The starting design is a 63-residue minibinder that rests its first and fourth helices against anhydro-N-acetylmuramic acid kinase from Stappiaceae, or possibly one domain of it.

Target sequence: MTEDILTSERLRIVPFEDADFPLLFELHSDPEVNRYLSPGLVPMEAAEVERRLQGYVFEHRRSGLSKWKVLTREGDFIGRAGVTWMTEPDGYELGYSLKRAAWGKGYASEIATALTGWFFERTDNRYLIAFACSEHEKSLKVMRNAGFSHWFDRERHGAPCTFYRIERNEAF

Starting binder: MKSIPEVMREMKEVLKKYAKERGIEEYSAENARLFPEEEKKNLLREHFPGEFVDFFLYKILYG

Co-folded model of the target and the binder:
Amino acid sequence: MTEDILTSERLRIVPFEDADFPLLFELHSDPEVNRYLSPGLVPMEAAEVERRLQGYVFEHRRSGLSKWKVLTREGDFIGRAGVTWMTEPDGYELGYSLKRAAWGKGYASEIATALTGWFFERTDNRYLIAFACSEHEKSLKVMRNAGFSHWFDRERHGAPCTFYRIERNEAF
Amino acid sequence: MKSIPEVMREMKEVLKKYAKERGIEEYSAENARLFPEEEKKNLLREHFPGEFVDFFLYKILYG
């Protein structure tokens, strides 16, 4: 039985399991959800979804840090979110993708704030990275409102991206 | 047991050495496609457990 990673006002964040392929595939079958992701405004291939799911399950099992299911308190799947290791730049990266029906309800901001707090409470890491396609203004605003500061811009997978990070705030 | 960041750094060093032997000073996501995928996979399997190689190929070789 899988325990919740965290709960927020309206959401539960719960680890992926191998059987969750249909959920992740449904999410990424919507080209609009993928607009600012590689490969862009197309449905994601089943093989790519399978690789992502396997990676999320493995990374969670190995380190306790991954991308996870986002559920409403009622148990409805609305997307994926979490923190995973990335390279170039090296560090843990906050990321999320939500079903189109879940947009415009403040969920992305709720997720970013909750996961950032959880990450610094649960790890000794000094900072957390986030990035998005530079044209994705809504995502950049979510990051700024969650306390991330602009870091640098760089092309990634053929698209211009803006990188942000947030530093640990030492209370003691 | 080695952490994911530690294993990723070690895999990148192995790939950097492999690239240098072939005249490429730095291995990066940009030039990763210059090297045959099966060669990279076999090289990494000589140095790392298979469970890591299968998982990390995507992150190292493309990202």

On binder helix 1, Ile4, Pro5 and Met8 gather around target Trp85, and Lys12 pairs with target Asp90. On helix 4, Phe55 lies across target Gly55, Phe58 and Glu59, while Lys59 forms a salt bridge with that glutamate. The binder's first two residues meet target Arg62.

Nothing here is measured in a laboratory: all structures and changes in binding are a model's predictions. Each step mutates the template, meaning the best design so far, and is compared with it.

Q: What does Gly63→Gln do at the binder's C-terminus?

A: Predicted binding is essentially unchanged, and the template stays. Glycine only grazes target Arg156 and His157. Gln63 hydrogen-bonds to both through its backbone, rests against target Met86 and Thr87, and bonds to the Thr87 backbone. Extra contacts do not guarantee a better design.

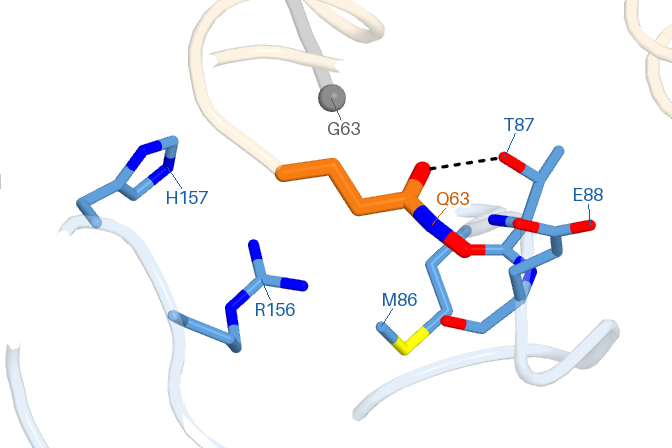
Gly63→Gln near target Met86, Thr87, Arg156 and His157, with the old residue gray, the new one orange and target residues blue. Dashes in these pictures mark polar contacts in a single prediction; only those that persist from model to model count as bonds in the text.

Q: How does Pro5→Tyr fare in helix 1?

A: Computed binding goes down, so proline stays. Tyrosine keeps proline's contact with target Trp85, reaches target Tyr92, and hydrogen-bonds to target Glu59 and Ser63. However, binder Met1 and Lys2 let go of target Arg62, and binder Ile4 leaves Glu59. The larger ring may gain its contacts by displacing the N-terminus.

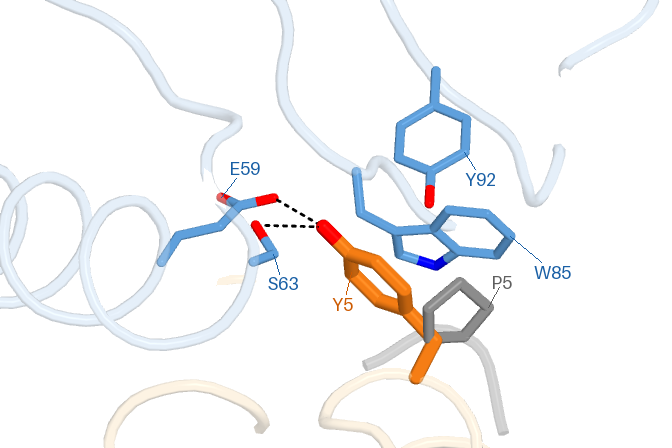
Pro5→Tyr with target Glu59, Ser63, Trp85 and Tyr92.

Q: What follows from Met8→Phe + Gly63→Gln?

A: The pair is predicted to boost binding and becomes the template. Phe8 sits against target Trp85, as methionine did. Gln63 again meets target Met86, Thr87 and Arg156, and binder Lys12 gains a hydrogen bond to Thr87. Since Gln63 alone makes little difference, the gain appears to need Phe8, by itself or together with glutamine. A rigid aromatic ring plausibly suits tryptophan better than flexible methionine does.

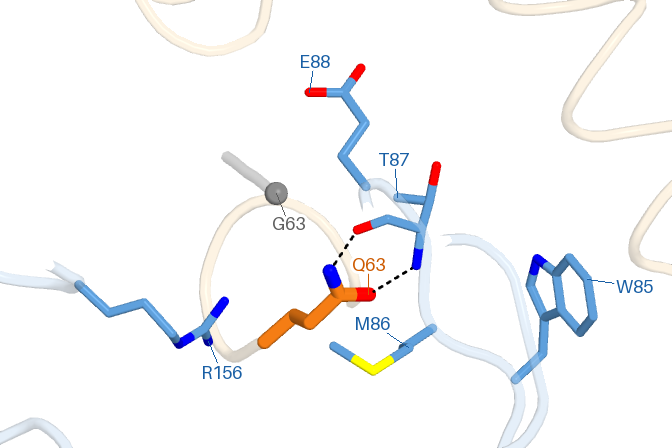
Gly63→Gln, with the old binder laid onto the new pose, near target Trp85, Met86, Thr87 and Arg156.

Q: What is the effect of Glu51→Tyr + Gln63→Leu?

A: Predicted binding is sharply reduced, and neither is kept. In the template, Glu51 touches target Phe58 and forms a salt bridge with target Arg61, while Gln63 bonds to the target's Thr87 backbone. The mutant cannot be placed reliably, so its contacts are unknown. Losing a charge and a polar amide could matter, but the two effects cannot be separated.

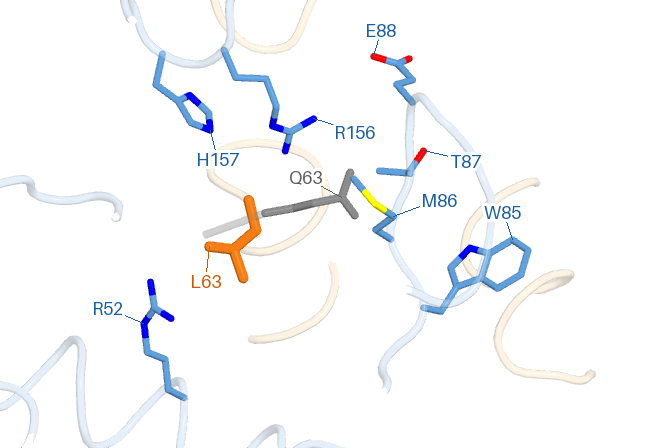
Gln63→Leu with target residues including Met86, Thr87, Arg156 and His157.

Q: How does the design respond to Tyr27→Trp?

A: It is about level by the score, and Tyr27 stays. Neither ring at this loop position makes lasting contact with the target. Elsewhere, binder Tyr62 loses its contact with target Arg51 at no evident cost.

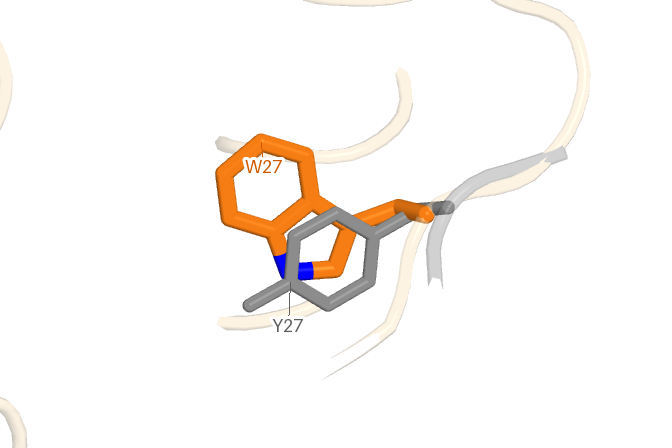
Tyr27→Trp, with no target residue close enough to draw.

Q: What happens with Phe52→Ile, in the loop before helix 4?

A: Computed binding holds roughly steady, so the template stands. Phenylalanine touches target Phe58 and Arg62, whereas isoleucine reaches only Phe58. Binder Tyr58 also slips off target Gly55. An aromatic ring at binder position 52 seems dispensable.

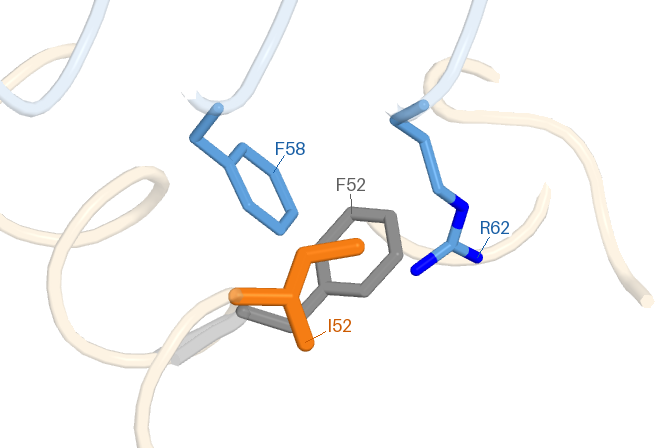
Phe52→Ile beside target Phe58 and Arg62.

Q: And Phe52→Asp at the same position?

A: Computed binding goes up, and Asp52 enters the template. It too touches only target Phe58, but its surroundings shift. Binder Glu51 leaves Phe58 and pairs with target Arg62, binder Phe56 settles onto Phe58, and binder Phe8 reaches target Thr87. Binder Lys12 loses its links to target Thr87 and Asp90. The small polar residue may help by letting its neighbours sit better.

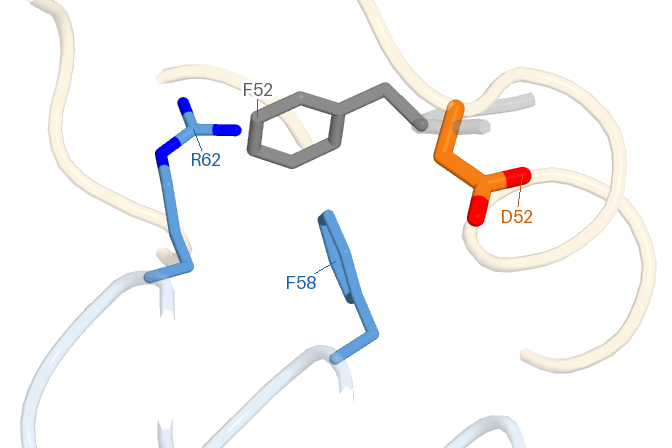
Phe52→Asp beside target Phe58 and Arg62.

Q: Where does Glu51→Gln + Tyr58→Thr leave the design?

A: It is inferior by the score, and both mutations are dropped. The salt bridge from Glu51 to target Arg62 becomes a hydrogen bond from neutral glutamine. Tyr58 bonds to target Glu48 and lies against target Arg51, whereas the shorter threonine just brushes Arg51. Either loss could be responsible, and the return of binder Lys12 to target Asp90 does not compensate.

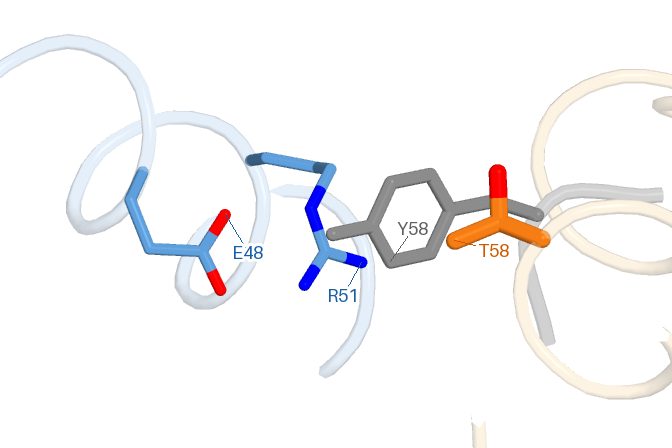
Tyr58→Thr with target Glu48 and Arg51.

Q: What does Phe35→Tyr do?

A: Predicted binding is about the same, and Phe35 remains. This loop residue has no persistent partner on the target, with or without the hydroxyl. Binder Lys59 loses its hydrogen bond to the target's Trp85 backbone, with little apparent consequence.

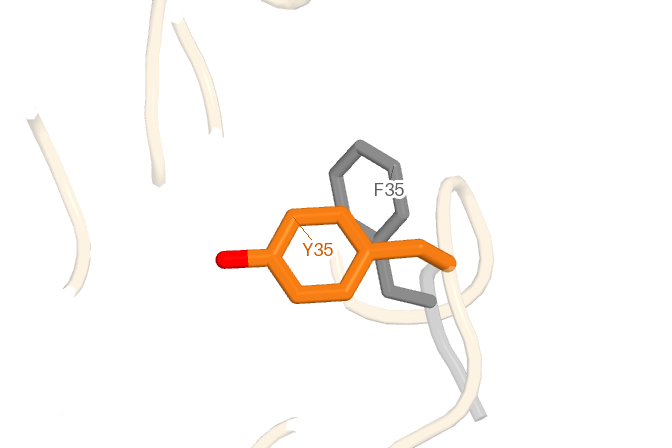
Phe35→Tyr, with no target residue within drawing distance.

Q: How does Tyr58→Trp fare in helix 4?

A: Computed binding hardly moves, so tyrosine stays. Tryptophan gives up the hydrogen bond to target Glu48 but still leans on target Arg51, and binder Lys12 regains target Asp90. The tyrosine hydroxyl seems optional when a broad ring still covers the arginine.

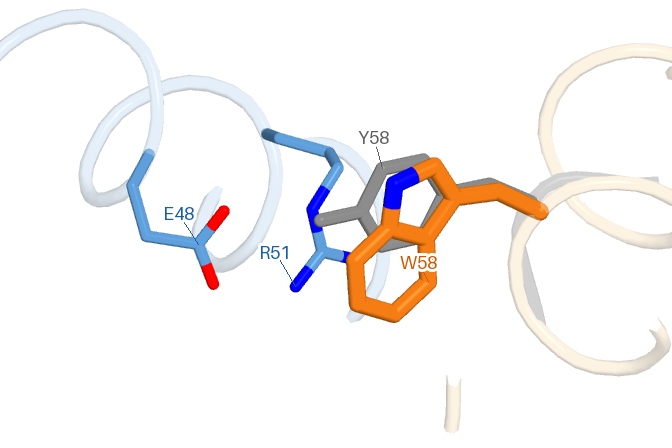
Tyr58→Trp with target Glu48 and Arg51.

Q: What comes of Lys2→Trp + Phe55→Lys?

A: The pair is predicted to diminish binding greatly and is discarded. Trp2 preserves the backbone hydrogen bond to target Arg62. Lys55 touches target Gln54 and Phe58, abandoning the ring's contacts with target Gly55 and Glu59. Binder Ile4 loses Glu59 and binder Asp52 loses Phe58, although binder Tyr58 gains a bond to Glu59. Glycine leaves a shallow patch on a helix that a ring can cover well, so the flexible, charged lysine is the likelier cause, though it is not tested alone.

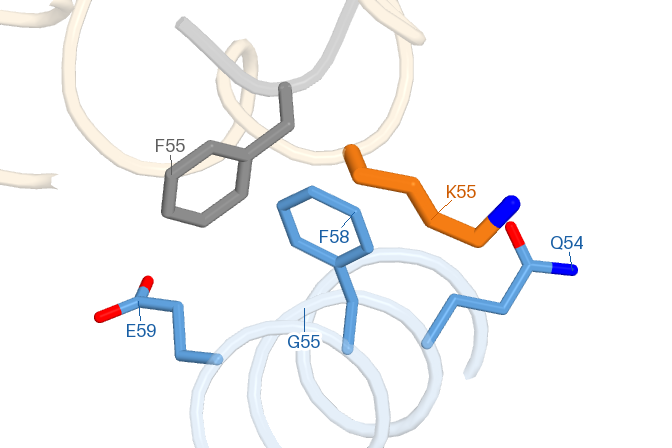
Phe55→Lys with target Gln54, Gly55, Phe58 and Glu59.

Q: What is the result of Phe8→Trp + Tyr58→Pro?

A: Computed binding goes down steeply, and the template is retained. Trp8 keeps phenylalanine's contact with target Trp85 but not with target Thr87. Pro58 loses tyrosine's hold on target Glu48 and Arg51. Proline also lacks the backbone hydrogen-bond donor that a helix relies on and may distort helix 4, but the bulkier Trp8 could share the blame.

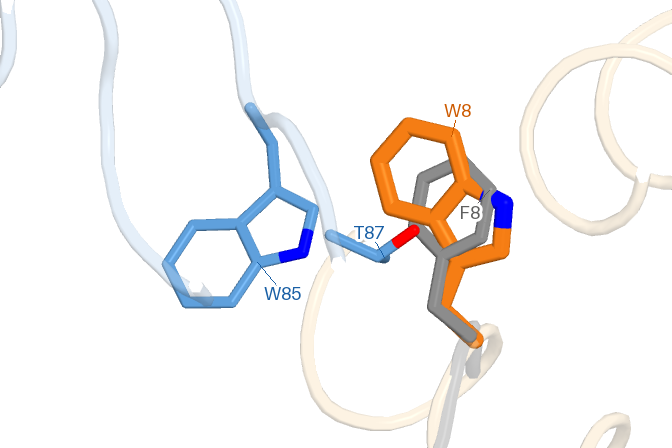
Phe8→Trp beside target Trp85 and Thr87.

Q: How does Glu51→Asp + Gln63→Met compare with the template?

A: Predicted binding is reduced, so neither carries forward. Asp51 retains the salt bridge to target Arg62, Met63 retains the backbone bond to target Arg156, and binder Lys12 picks up target Asp90. These contacts do not explain the decline.

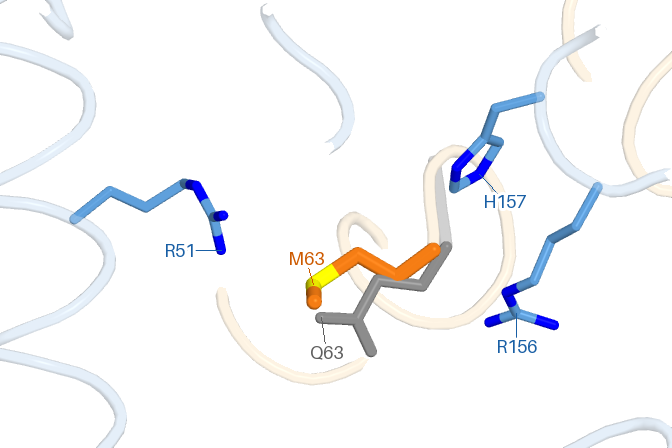
Gln63→Met near target Arg51, Arg156 and His157.

Q: What happens with Lys2→Gln?

A: The two designs are roughly equal by the score, and Lys2 stays. Both residues bond to target Arg62 through the backbone, which probably explains why the side chain matters little. Binder Lys12 again pairs with target Asp90, without a clear benefit.

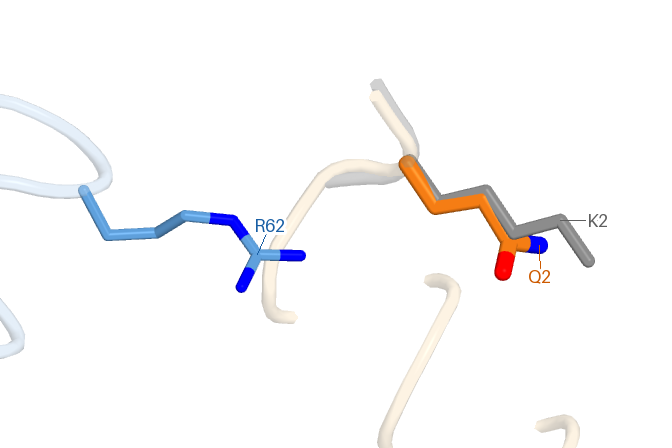
Lys2→Gln beside target Arg62.

Q: What is the effect of Asp52→Asn?

A: Predicted binding is improved, and Asn52 joins the template. Both residues rest against target Phe58, so the contacts leave the gain unexplained. Asparagine is similar in size but neutral, which suggests that this position favors a small polar side chain and has no need of negative charge.

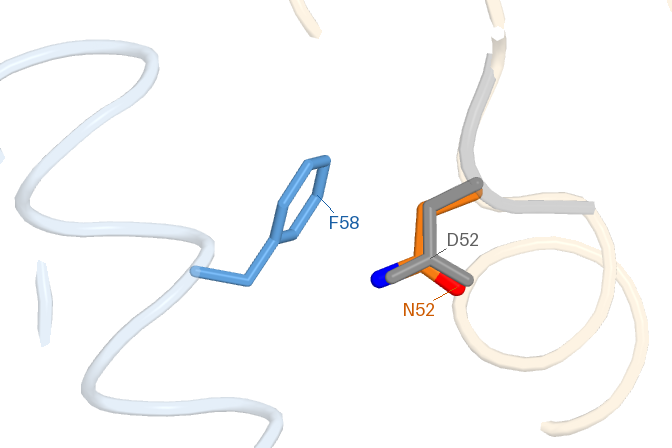
Asp52→Asn beside target Phe58.

Q: What does Lys17→Glu do in helix 1?

A: It leaves computed binding about where it was and is not adopted. Neither residue keeps in touch with the target, consistent with a position that tolerates either charge.

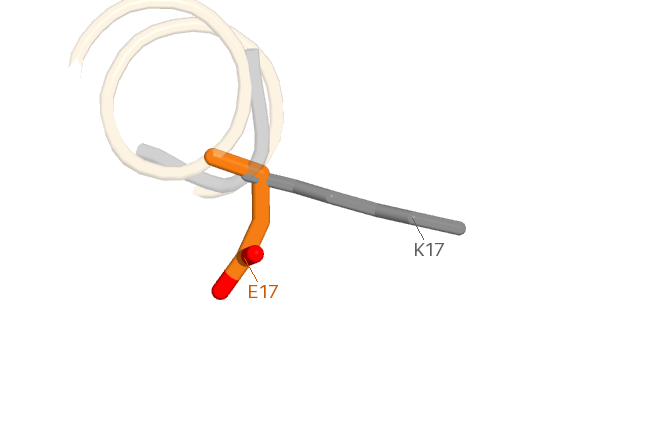
Lys17→Glu, with no target residue near enough to show.

Q: How does Phe55→His fare?

A: Predicted binding is nearly unchanged, and Phe55 stays. Histidine covers the same target residues, Gly55, Phe58 and Glu59, and adds a hydrogen bond to Glu59, while binder Ile4 reaches target Ser63. A flat ring appears to serve here even when it is polar.

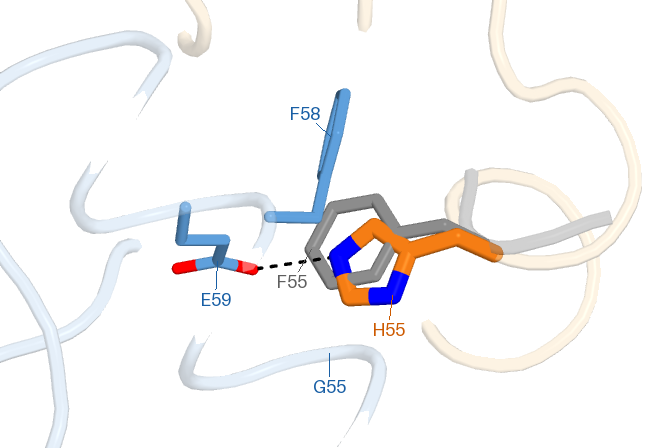
Phe55→His with target Gly55, Phe58 and Glu59.

The best design carries Met8→Phe + Phe52→Asn + Gly63→Gln. It is far superior to the start by the score, and its interface is predicted with confidence.

Final binder: MKSIPEVFREMKEVLKKYAKERGIEEYSAENARLFPEEEKKNLLREHFPGENVDFFLYKILYQ

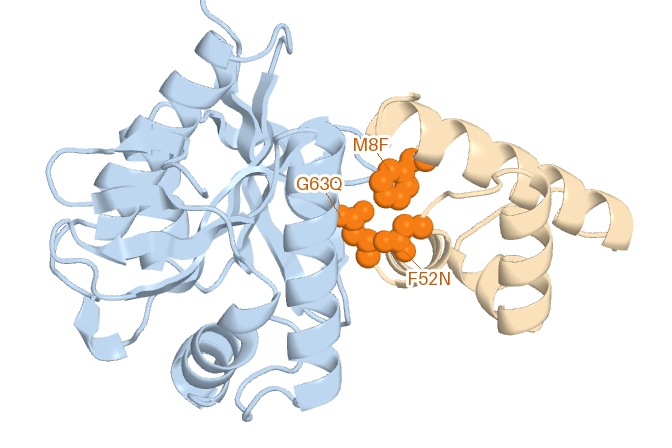
The final complex, with the target pale blue, the binder pale orange and side chains that differ from the start as orange spheres.

The predictions favor a binder that covers two patches on this target. Around target Trp85, they favor nonpolar side chains from helix 1: Ile4, a compact Pro5 and Phe8. Across target Gly55, Phe58 and Glu59, they favor a flat ring at binder position 55, either phenylalanine or histidine. Binder Phe56 and a small polar residue at 52, preferably asparagine, add to the cover of Phe58.

Around these patches, the favored design holds target Arg62 with Glu51 and the backbone of residue 2, and pairs Lys59 with target Glu59. Tyrosine or tryptophan at binder position 58 meets target Arg51, and binder Gln63 reaches target Met86 and Thr87. The single mutations at binder positions 2, 17, 27 and 35 offer no clear gain.

The predictions argue against tyrosine at binder position 5. With less certainty, because these mutations come in pairs, they also disfavor lysine at 55, threonine or proline at 58, and replacing Glu51 while making residue 63 hydrophobic.